# Nanobody substitutions against an MmcQ/YjbR family protein

The target was an MmcQ/YjbR family DNA-binding protein from Bacillota, or possibly one domain of it. The site was a mostly helical surface mixing acidic, basic and hydrophobic side chains, and the binder was a 116-residue nanobody.

Target sequence: MLDAKSTWKGDIMTYEEVSDYCMAKTGAFVDTPFGPFPICYKVRNRIFLEWYPEGKLTLRCEPVLADYYRRSYPGVVIVGYHCPDRQKPYKNTVYLDRGLEERLIWDMIDISYEEAVKRLTKQDRNKLLDLERKELGL

Starting nanobody: QVQLVESGGGLVRTGGSLRLSCAASGSVFGLSSVKWYRQAPGLQREWIATITRRGFTPYASSVEGRFTGSRENEETVYLYLNNLEPEDTAVYYCEVSEVLLDISYWGQGTQVTVSS

This is the structural model for those sequences.
Amino acid sequence: MLDAKSTWKGDIMTYEEVSDYCMAKTGAFVDTPFGPFPICYKVRNRIFLEWYPEGKLTLRCEPVLADYYRRSYPGVVIVGYHCPDRQKPYKNTVYLDRGLEERLIWDMIDISYEEAVKRLTKQDRNKLLDLERKELGL
Amino acid sequence: QVQLVESGGGLVRTGGSLRLSCAASGSVFGLSSVKWYRQAPGLQREWIATITRRGFTPYASSVEGRFTGSRENEETVYLYLNNLEPEDTAVYYCEVSEVLLDISYWGQGTQVTVSS
Repeated sequence: MLDAKSTWKGDIMTYEEVSDYCMAKTGAFVDTPFGPFPICYKVRNRIFLEWYPEGKLTLRCEPVLADYYRRSYPGVVIVGYHCPDRQKPYKNTVYLDRGLEERLIWDMIDISYEEAVKRLTKQDRNKLLDLERKELGL
Repeated sequence: QVQLVESGGGLVRTGGSLRLSCAASGSVFGLSSVKWYRQAPGLQREWIATITRRGFTPYASSVEGRFTGSRENEETVYLYLNNLEPEDTAVYYCEVSEVLLDISYWGQGTQVTVSS
């Protein structure tokens, strides 16, 4: 449930906040490869965040840590929405409106971006490194 | 270059406590998660805790409730080991990754030995 006064619910992150955070990551861009939703944030050919209109995010996470989050926040962090069975250990879906602290969600997004970068080829990772160096003026 | 140094290990009796430290050259901790691992003789290295950039601390189920991680500052994190058991005997390591460079930085490890 999202209304015109979402700030009155305190810590519910908005799409604009999530989008701005994702777009600040090196090489990030937005795409809608599956239709109008989910909105996907990608680095090279890898999705690191899927935004659904119900205020939930699907994120990458290595299996041991993914299991930790699901156990620690039942009903708030669940196995990846609409993901194939073989990918379920590596994906979590997080509900933004079920009381999870915003700082933790930012950490989960950081982790997801890193997991996406780990799956890139060496060539693609080098292209990101070059881009980062240019952004820093190096 | 980043160098990590673990310290605070030692010999304790069952039920004892230790505080491990992971210190870095430079300010890398302020920008990265720090991971704690341990390796007992003859076993594979086991993830036990992460201290995220923002200070949240996921734990492996084997240590949850007994171990507590915290970030002291940009250069140092701690892992408090409480209610130690002989099965906690291992070398404890901290690790930080620079994912774009495909580099992991590891310390040399600190030995924890828990006697019955």

Numbering runs sequentially along each chain and follows no antibody scheme. All structures and effects on binding were computed predictions, not measurements. Each mutant was made from the running best and compared with it.

## The CDR2 and CDR3 contacts

The first mutant combined threonine 52 to arginine, phenylalanine 56 to tryptophan and tyrosine 59 to histidine, and was predicted to bind far worse. In the starting CDR2, Thr52 hydrogen-bonded to target Asp107, Phe56 lay against target Glu101, Arg103 and Leu104, and Tyr59 only grazed the surface. The mutant could not be placed reliably, so crowding by the larger side chains was only a possible explanation.

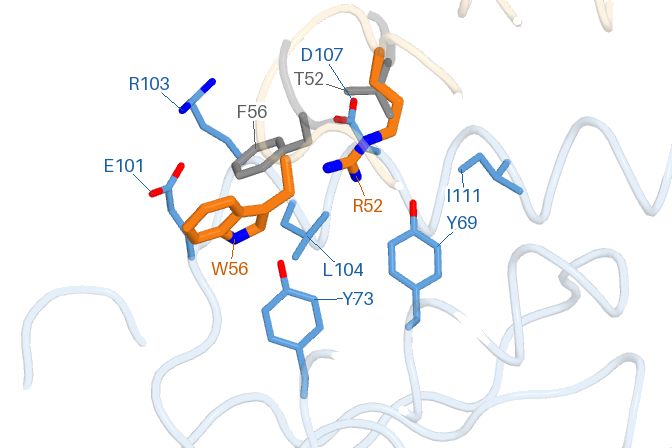
Threonine 52 to arginine and phenylalanine 56 to tryptophan, overlaid on the earlier pose near Arg103, Leu104 and Asp107, with old side chains gray, new ones orange and target residues blue. Here and below, any dashes link polar atoms that lie close in one sampled model; the text goes by what most predictions agree on, which may be fewer bonds.

Leucine 100 to phenylalanine, in CDR3, left computed binding about the same. The leucine had touched target Leu128, while the ring also reached Tyr113, Val117, Leu129 and Glu132. This largely hydrophobic patch apparently had room for more bulk without rewarding it, and Leu100 stayed.

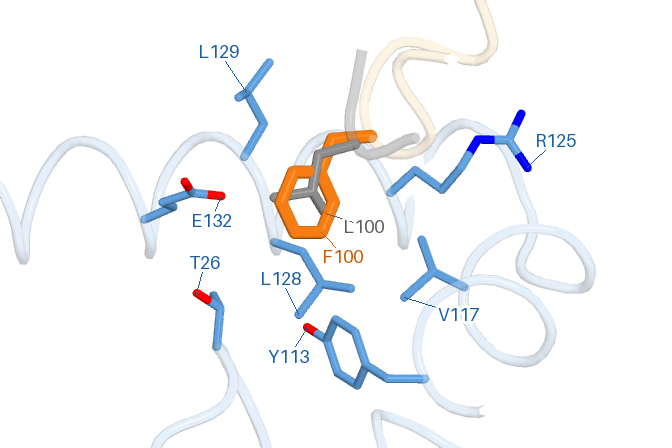
Leucine 100 to phenylalanine among target Tyr113, Val117, Leu128, Leu129 and Glu132.

With arginine 54 to histidine, the modelled interaction was essentially unchanged. The arginine in CDR2 had formed salt bridges with target Asp107 and Asp110. Histidine hydrogen-bonded to both instead, and kept the contacts with Tyr21, Arg103 and Trp106, suggesting that a positive charge was dispensable here. The substitution was not retained at this stage.

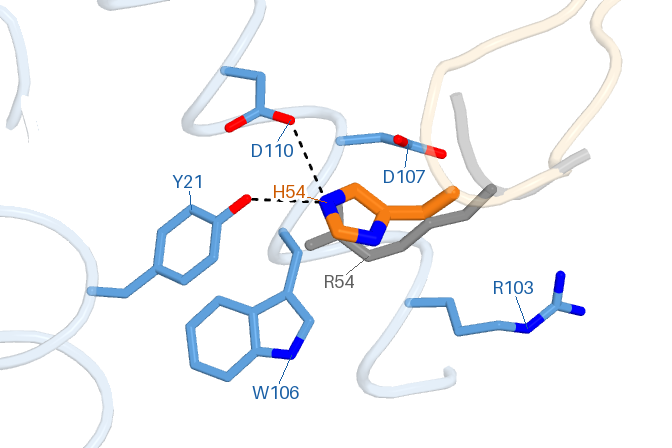
Arginine 54 to histidine beside target Tyr21, Arg103, Trp106, Asp107 and Asp110.

Proline 58 to phenylalanine sent computed binding sharply down. The CDR2 proline had nestled against target Leu65, Tyr68 and Tyr69. Phenylalanine lost Tyr69, and the salt bridge from framework Glu64 to target Arg71 also disappeared, as though the large ring had pushed this edge of the binder out of place.

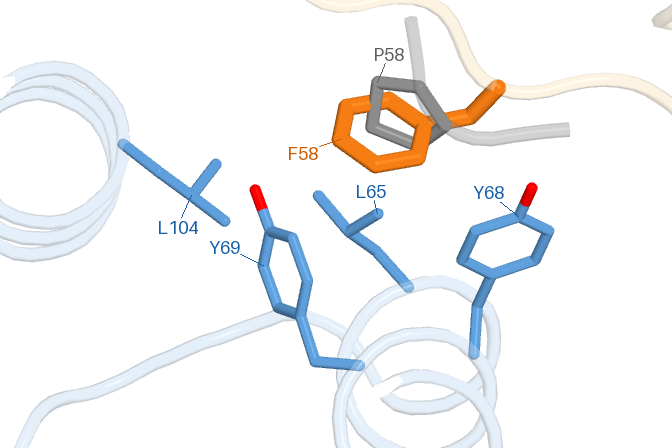
Proline 58 to phenylalanine near target Leu65, Tyr68 and Tyr69.

Aspartate 102 to valine, in CDR3, made the modelled interaction much weaker. Valine still touched target Arg125 but could not reproduce the aspartate's salt bridge to it, and binder Val99 lost contact with target Lys118. The charge pair probably helped anchor the loop.

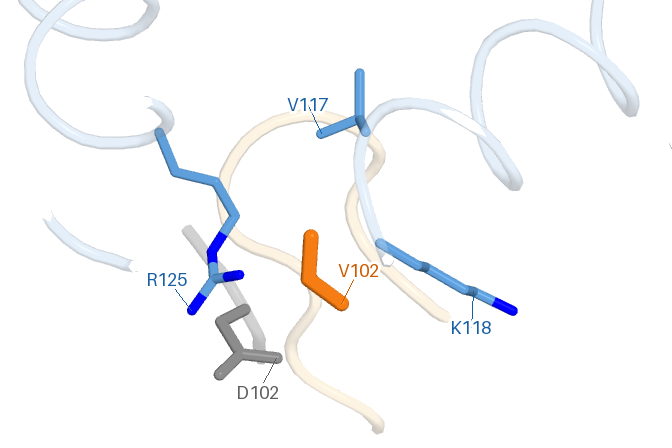
Aspartate 102 to valine with target Val117, Lys118 and Arg125.

A mutant carrying phenylalanine 56 to serine, proline 58 to leucine and leucine 101 to glutamine was predicted to bind far worse. No dependable binding pose emerged. The original residues had rested on target Leu104, Leu65 and Leu129, respectively, so several hydrophobic contacts were altered at once and none could be singled out.

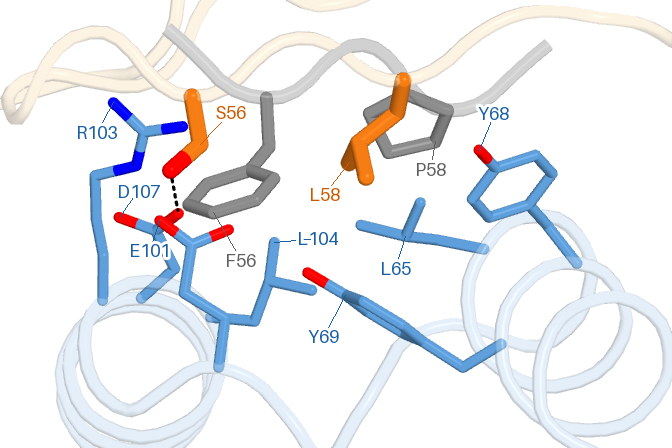
Phenylalanine 56 to serine and proline 58 to leucine near target Leu65, Tyr68, Arg103 and Leu104.

Threonine 52 to asparagine, phenylalanine 56 to histidine and leucine 101 to tyrosine together lowered computed binding greatly. Asn52 touched target Asp107 without the threonine's hydrogen bond. His56 stayed against target Arg103 and Leu104 and hydrogen-bonded to Glu101, while Tyr101 still met target Leu129. The lost bond or the more polar ring at 56 may have mattered, but neither was isolated. The starting design remained the running best.

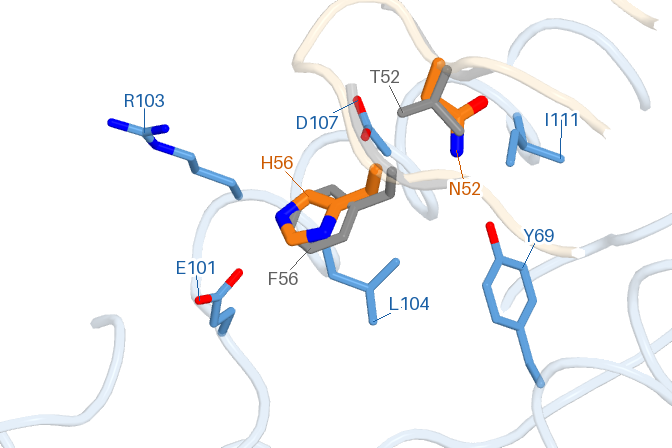
Threonine 52 to asparagine and phenylalanine 56 to histidine beside target Glu101, Arg103, Leu104 and Asp107.

## Across the three loops

The next mutant joined serine 33 to arginine, arginine 54 to histidine and proline 58 to alanine, and was predicted to bind better. In CDR1, Ser33 had made no lasting contact, whereas Arg33 lay against target Ile111 and formed a salt bridge with Glu114, despite the like charge of nearby Lys118. His54 hydrogen-bonded to target Asp107 in place of the former salt bridges, and Ala58 kept only Tyr68 of the proline's partners. The new charge pair was a plausible contributor, although the substitutions could not be credited separately. All three were carried forward as the running best.

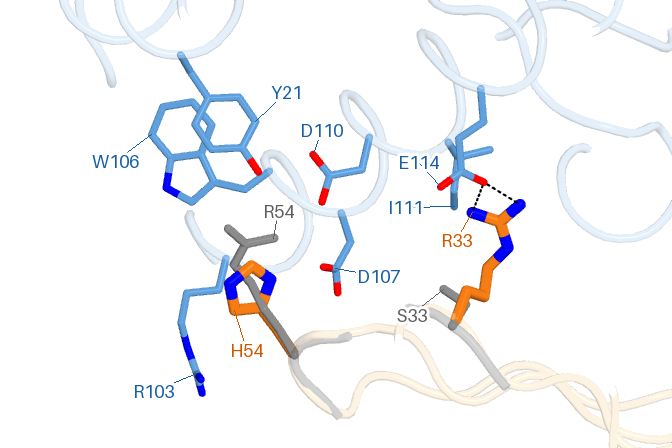
Serine 33 to arginine and arginine 54 to histidine with target Arg103, Asp107, Ile111 and Glu114.

Leucine 100 to glycine weakened the modelled interaction. Without a side chain, the residue gave up its contact with target Leu128 and merely brushed Val117, Arg125 and Leu129. The patch seemed to need some hydrophobic bulk.

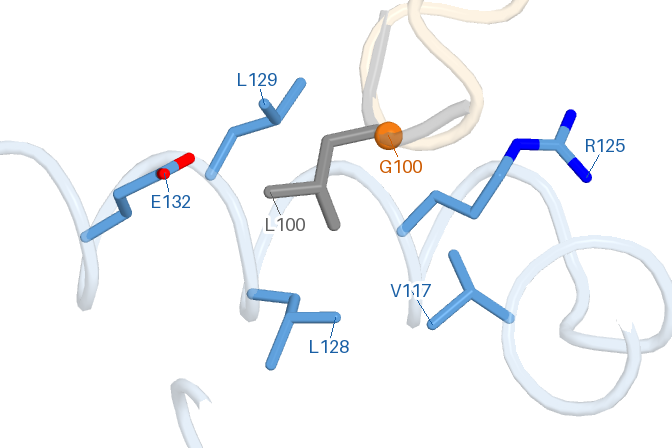
Leucine 100 to glycine facing target Val117, Arg125, Leu128 and Leu129.

On this background, leucine 100 to phenylalanine again made no appreciable difference to computed binding. The ring spread from target Leu128 to the same neighbours as before. Leucine appeared sufficient and was kept.

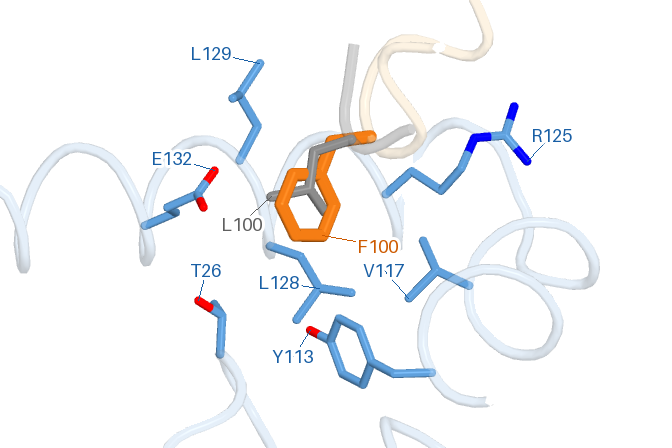
Leucine 100 to phenylalanine against target Tyr113, Val117, Leu128, Leu129 and Glu132.

The alanine 58 to aspartate mutant was predicted to bind far worse. Alanine had sat against target Tyr68, which aspartate scarcely reached, and binder Lys35 lost a salt bridge to target Glu62. A carboxylate is costly to strip of water and probably suited this nonpolar spot poorly. Together with the phenylalanine result, this pointed to a compact, uncharged residue at 58.

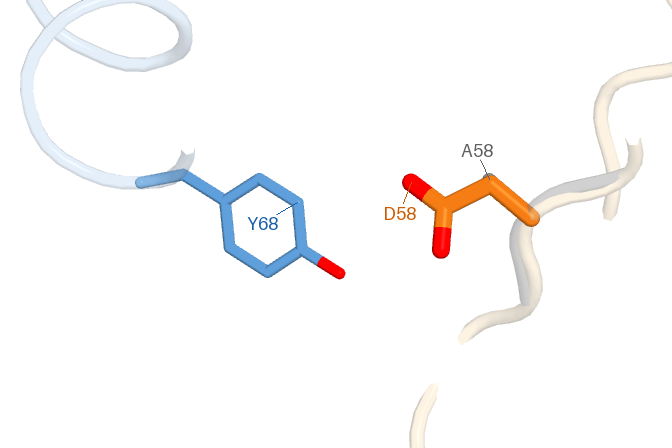
Alanine 58 to aspartate beside target Tyr68, with the earlier binder overlaid on the new pose.

Computed binding went down when arginine 33 to proline, lysine 35 to histidine and aspartate 102 to leucine were combined. Each removed a salt bridge, to target Glu114, Glu62 and Arg125, respectively. Pro33 and His35 made little or no contact, and Leu102 simply leaned on Arg125. Lost charge pairing was the likely cause, though its share at each position was unresolved.

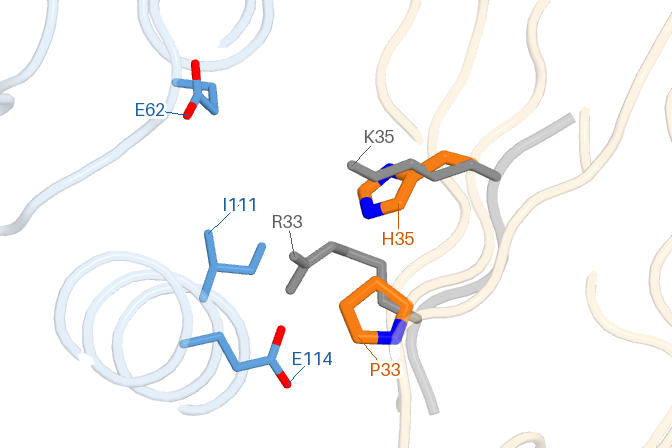
Arginine 33 to proline and lysine 35 to histidine near target Glu62, Ile111 and Glu114.

Tyrosine 59 to histidine left the modelled interaction about as strong as before. Either ring only skimmed target Tyr68, and a new backbone hydrogen bond between binder Thr57 and that residue brought no evident benefit. Tyr59 was kept.

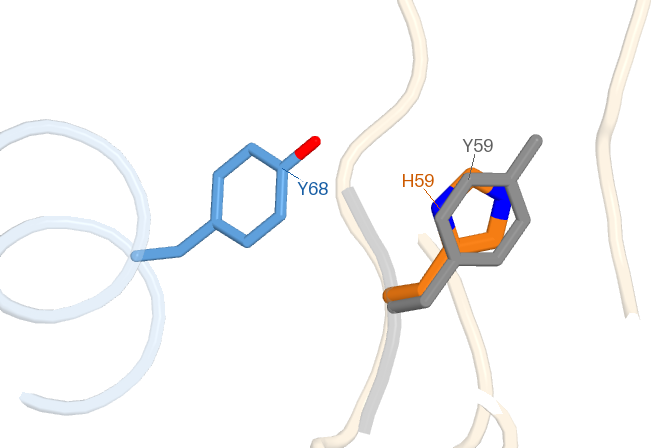
Tyrosine 59 to histidine next to target Tyr68.

## CDR1, CDR2 and the acidic surface

Leucine 31 to alanine, in CDR1, raised computed binding. The leucine had no persistent target contact, and alanine only just reached target Glu114. The larger changes were next door: binder Ser32 now lay against target Asp110 and made a backbone hydrogen bond with Glu114, while Arg33 gained a salt bridge to target Glu62. The smaller side chain may have let the loop settle closer. This mutant became the running best.

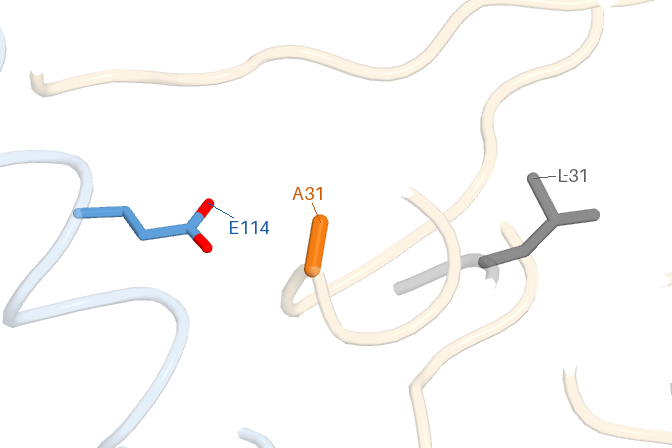
Leucine 31 to alanine near target Glu114, with the earlier binder overlaid on the new pose.

With arginine 33 to asparagine, the nanobody was predicted to bind worse. The arginine had paired with target Glu62, Glu114 and Glu115 and rested on Ile111. The short, neutral asparagine made only glancing contact, and binder Ser32 lost its hydrogen bonds to Glu114. This supported a role for a long, positive side chain among the glutamates.

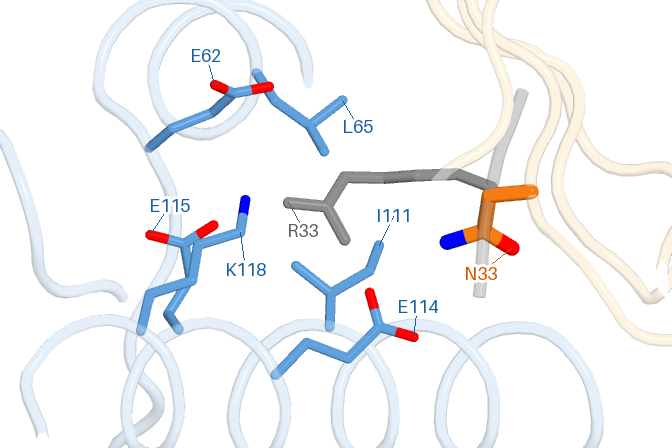
Arginine 33 to asparagine among target Glu62, Ile111, Glu114, Glu115 and Lys118.

Histidine 54 to tyrosine made the modelled interaction weaker. Tyrosine gained a hydrogen bond to target Tyr21 and contact with Trp106, but kept only the backbone hydrogen bond with Asp107. Binder Ser32 again lost its hold on target Asp110 and Glu114. Arginine had been tolerated here earlier, so size alone seemed an unlikely cause, and the rigid phenol may instead have shifted how CDR1 sat. His54 was kept.

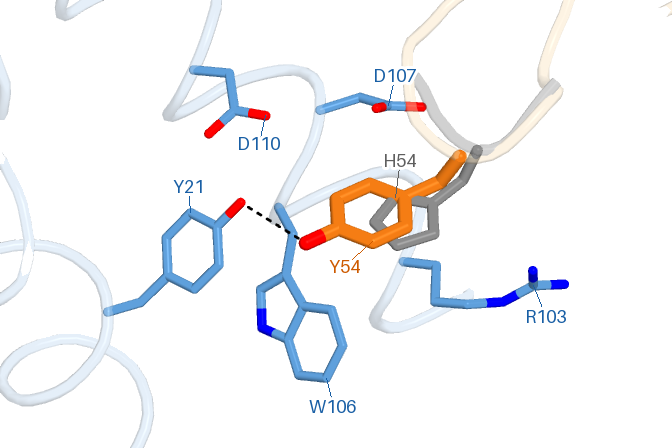
Histidine 54 to tyrosine beside target Tyr21, Arg103, Trp106, Asp107 and Asp110.

## The interface as a whole

The best design overall carried leucine 31 to alanine, serine 33 to arginine, arginine 54 to histidine and proline 58 to alanine. It was predicted to bind far better than the starting nanobody, with a confidently modelled interface.

Final nanobody: QVQLVESGGGLVRTGGSLRLSCAASGSVFGASRVKWYRQAPGLQREWIATITRHGFTAYASSVEGRFTGSRENEETVYLYLNNLEPEDTAVYYCEVSEVLLDISYWGQGTQVTVSS

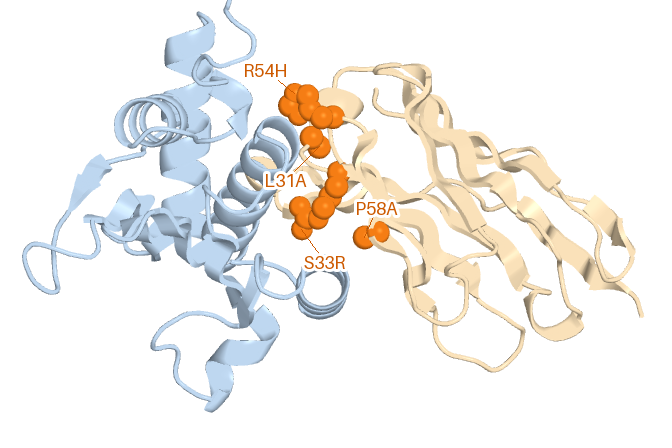
The final complex, with the target pale blue, the binder pale orange and side chains that differ from the start shown as orange spheres.

In CDR1, the predictions favored a long, positive side chain at 33 facing target Glu62, Glu114 and Glu115, and a small residue at 31, with Ser32 hydrogen-bonding to Glu114. In CDR2, they favored histidine or arginine at 54 against target Asp107, and proline or alanine at 58 against Tyr68. In CDR3, they favored leucine or phenylalanine at 100 on target Leu128, and an acidic residue at 102 opposite Arg125. Binder Lys35, Thr52, Phe56 and Leu101 also made contacts worth preserving, but were changed only in combination, so the evidence for each was weaker.

The predictions disfavored a large ring or negative charge at 58, glycine at 100, tyrosine at 54, and the loss of charge at 33 or 102. Charge pairing and side chains that fitted the available space appeared to matter more than added contact.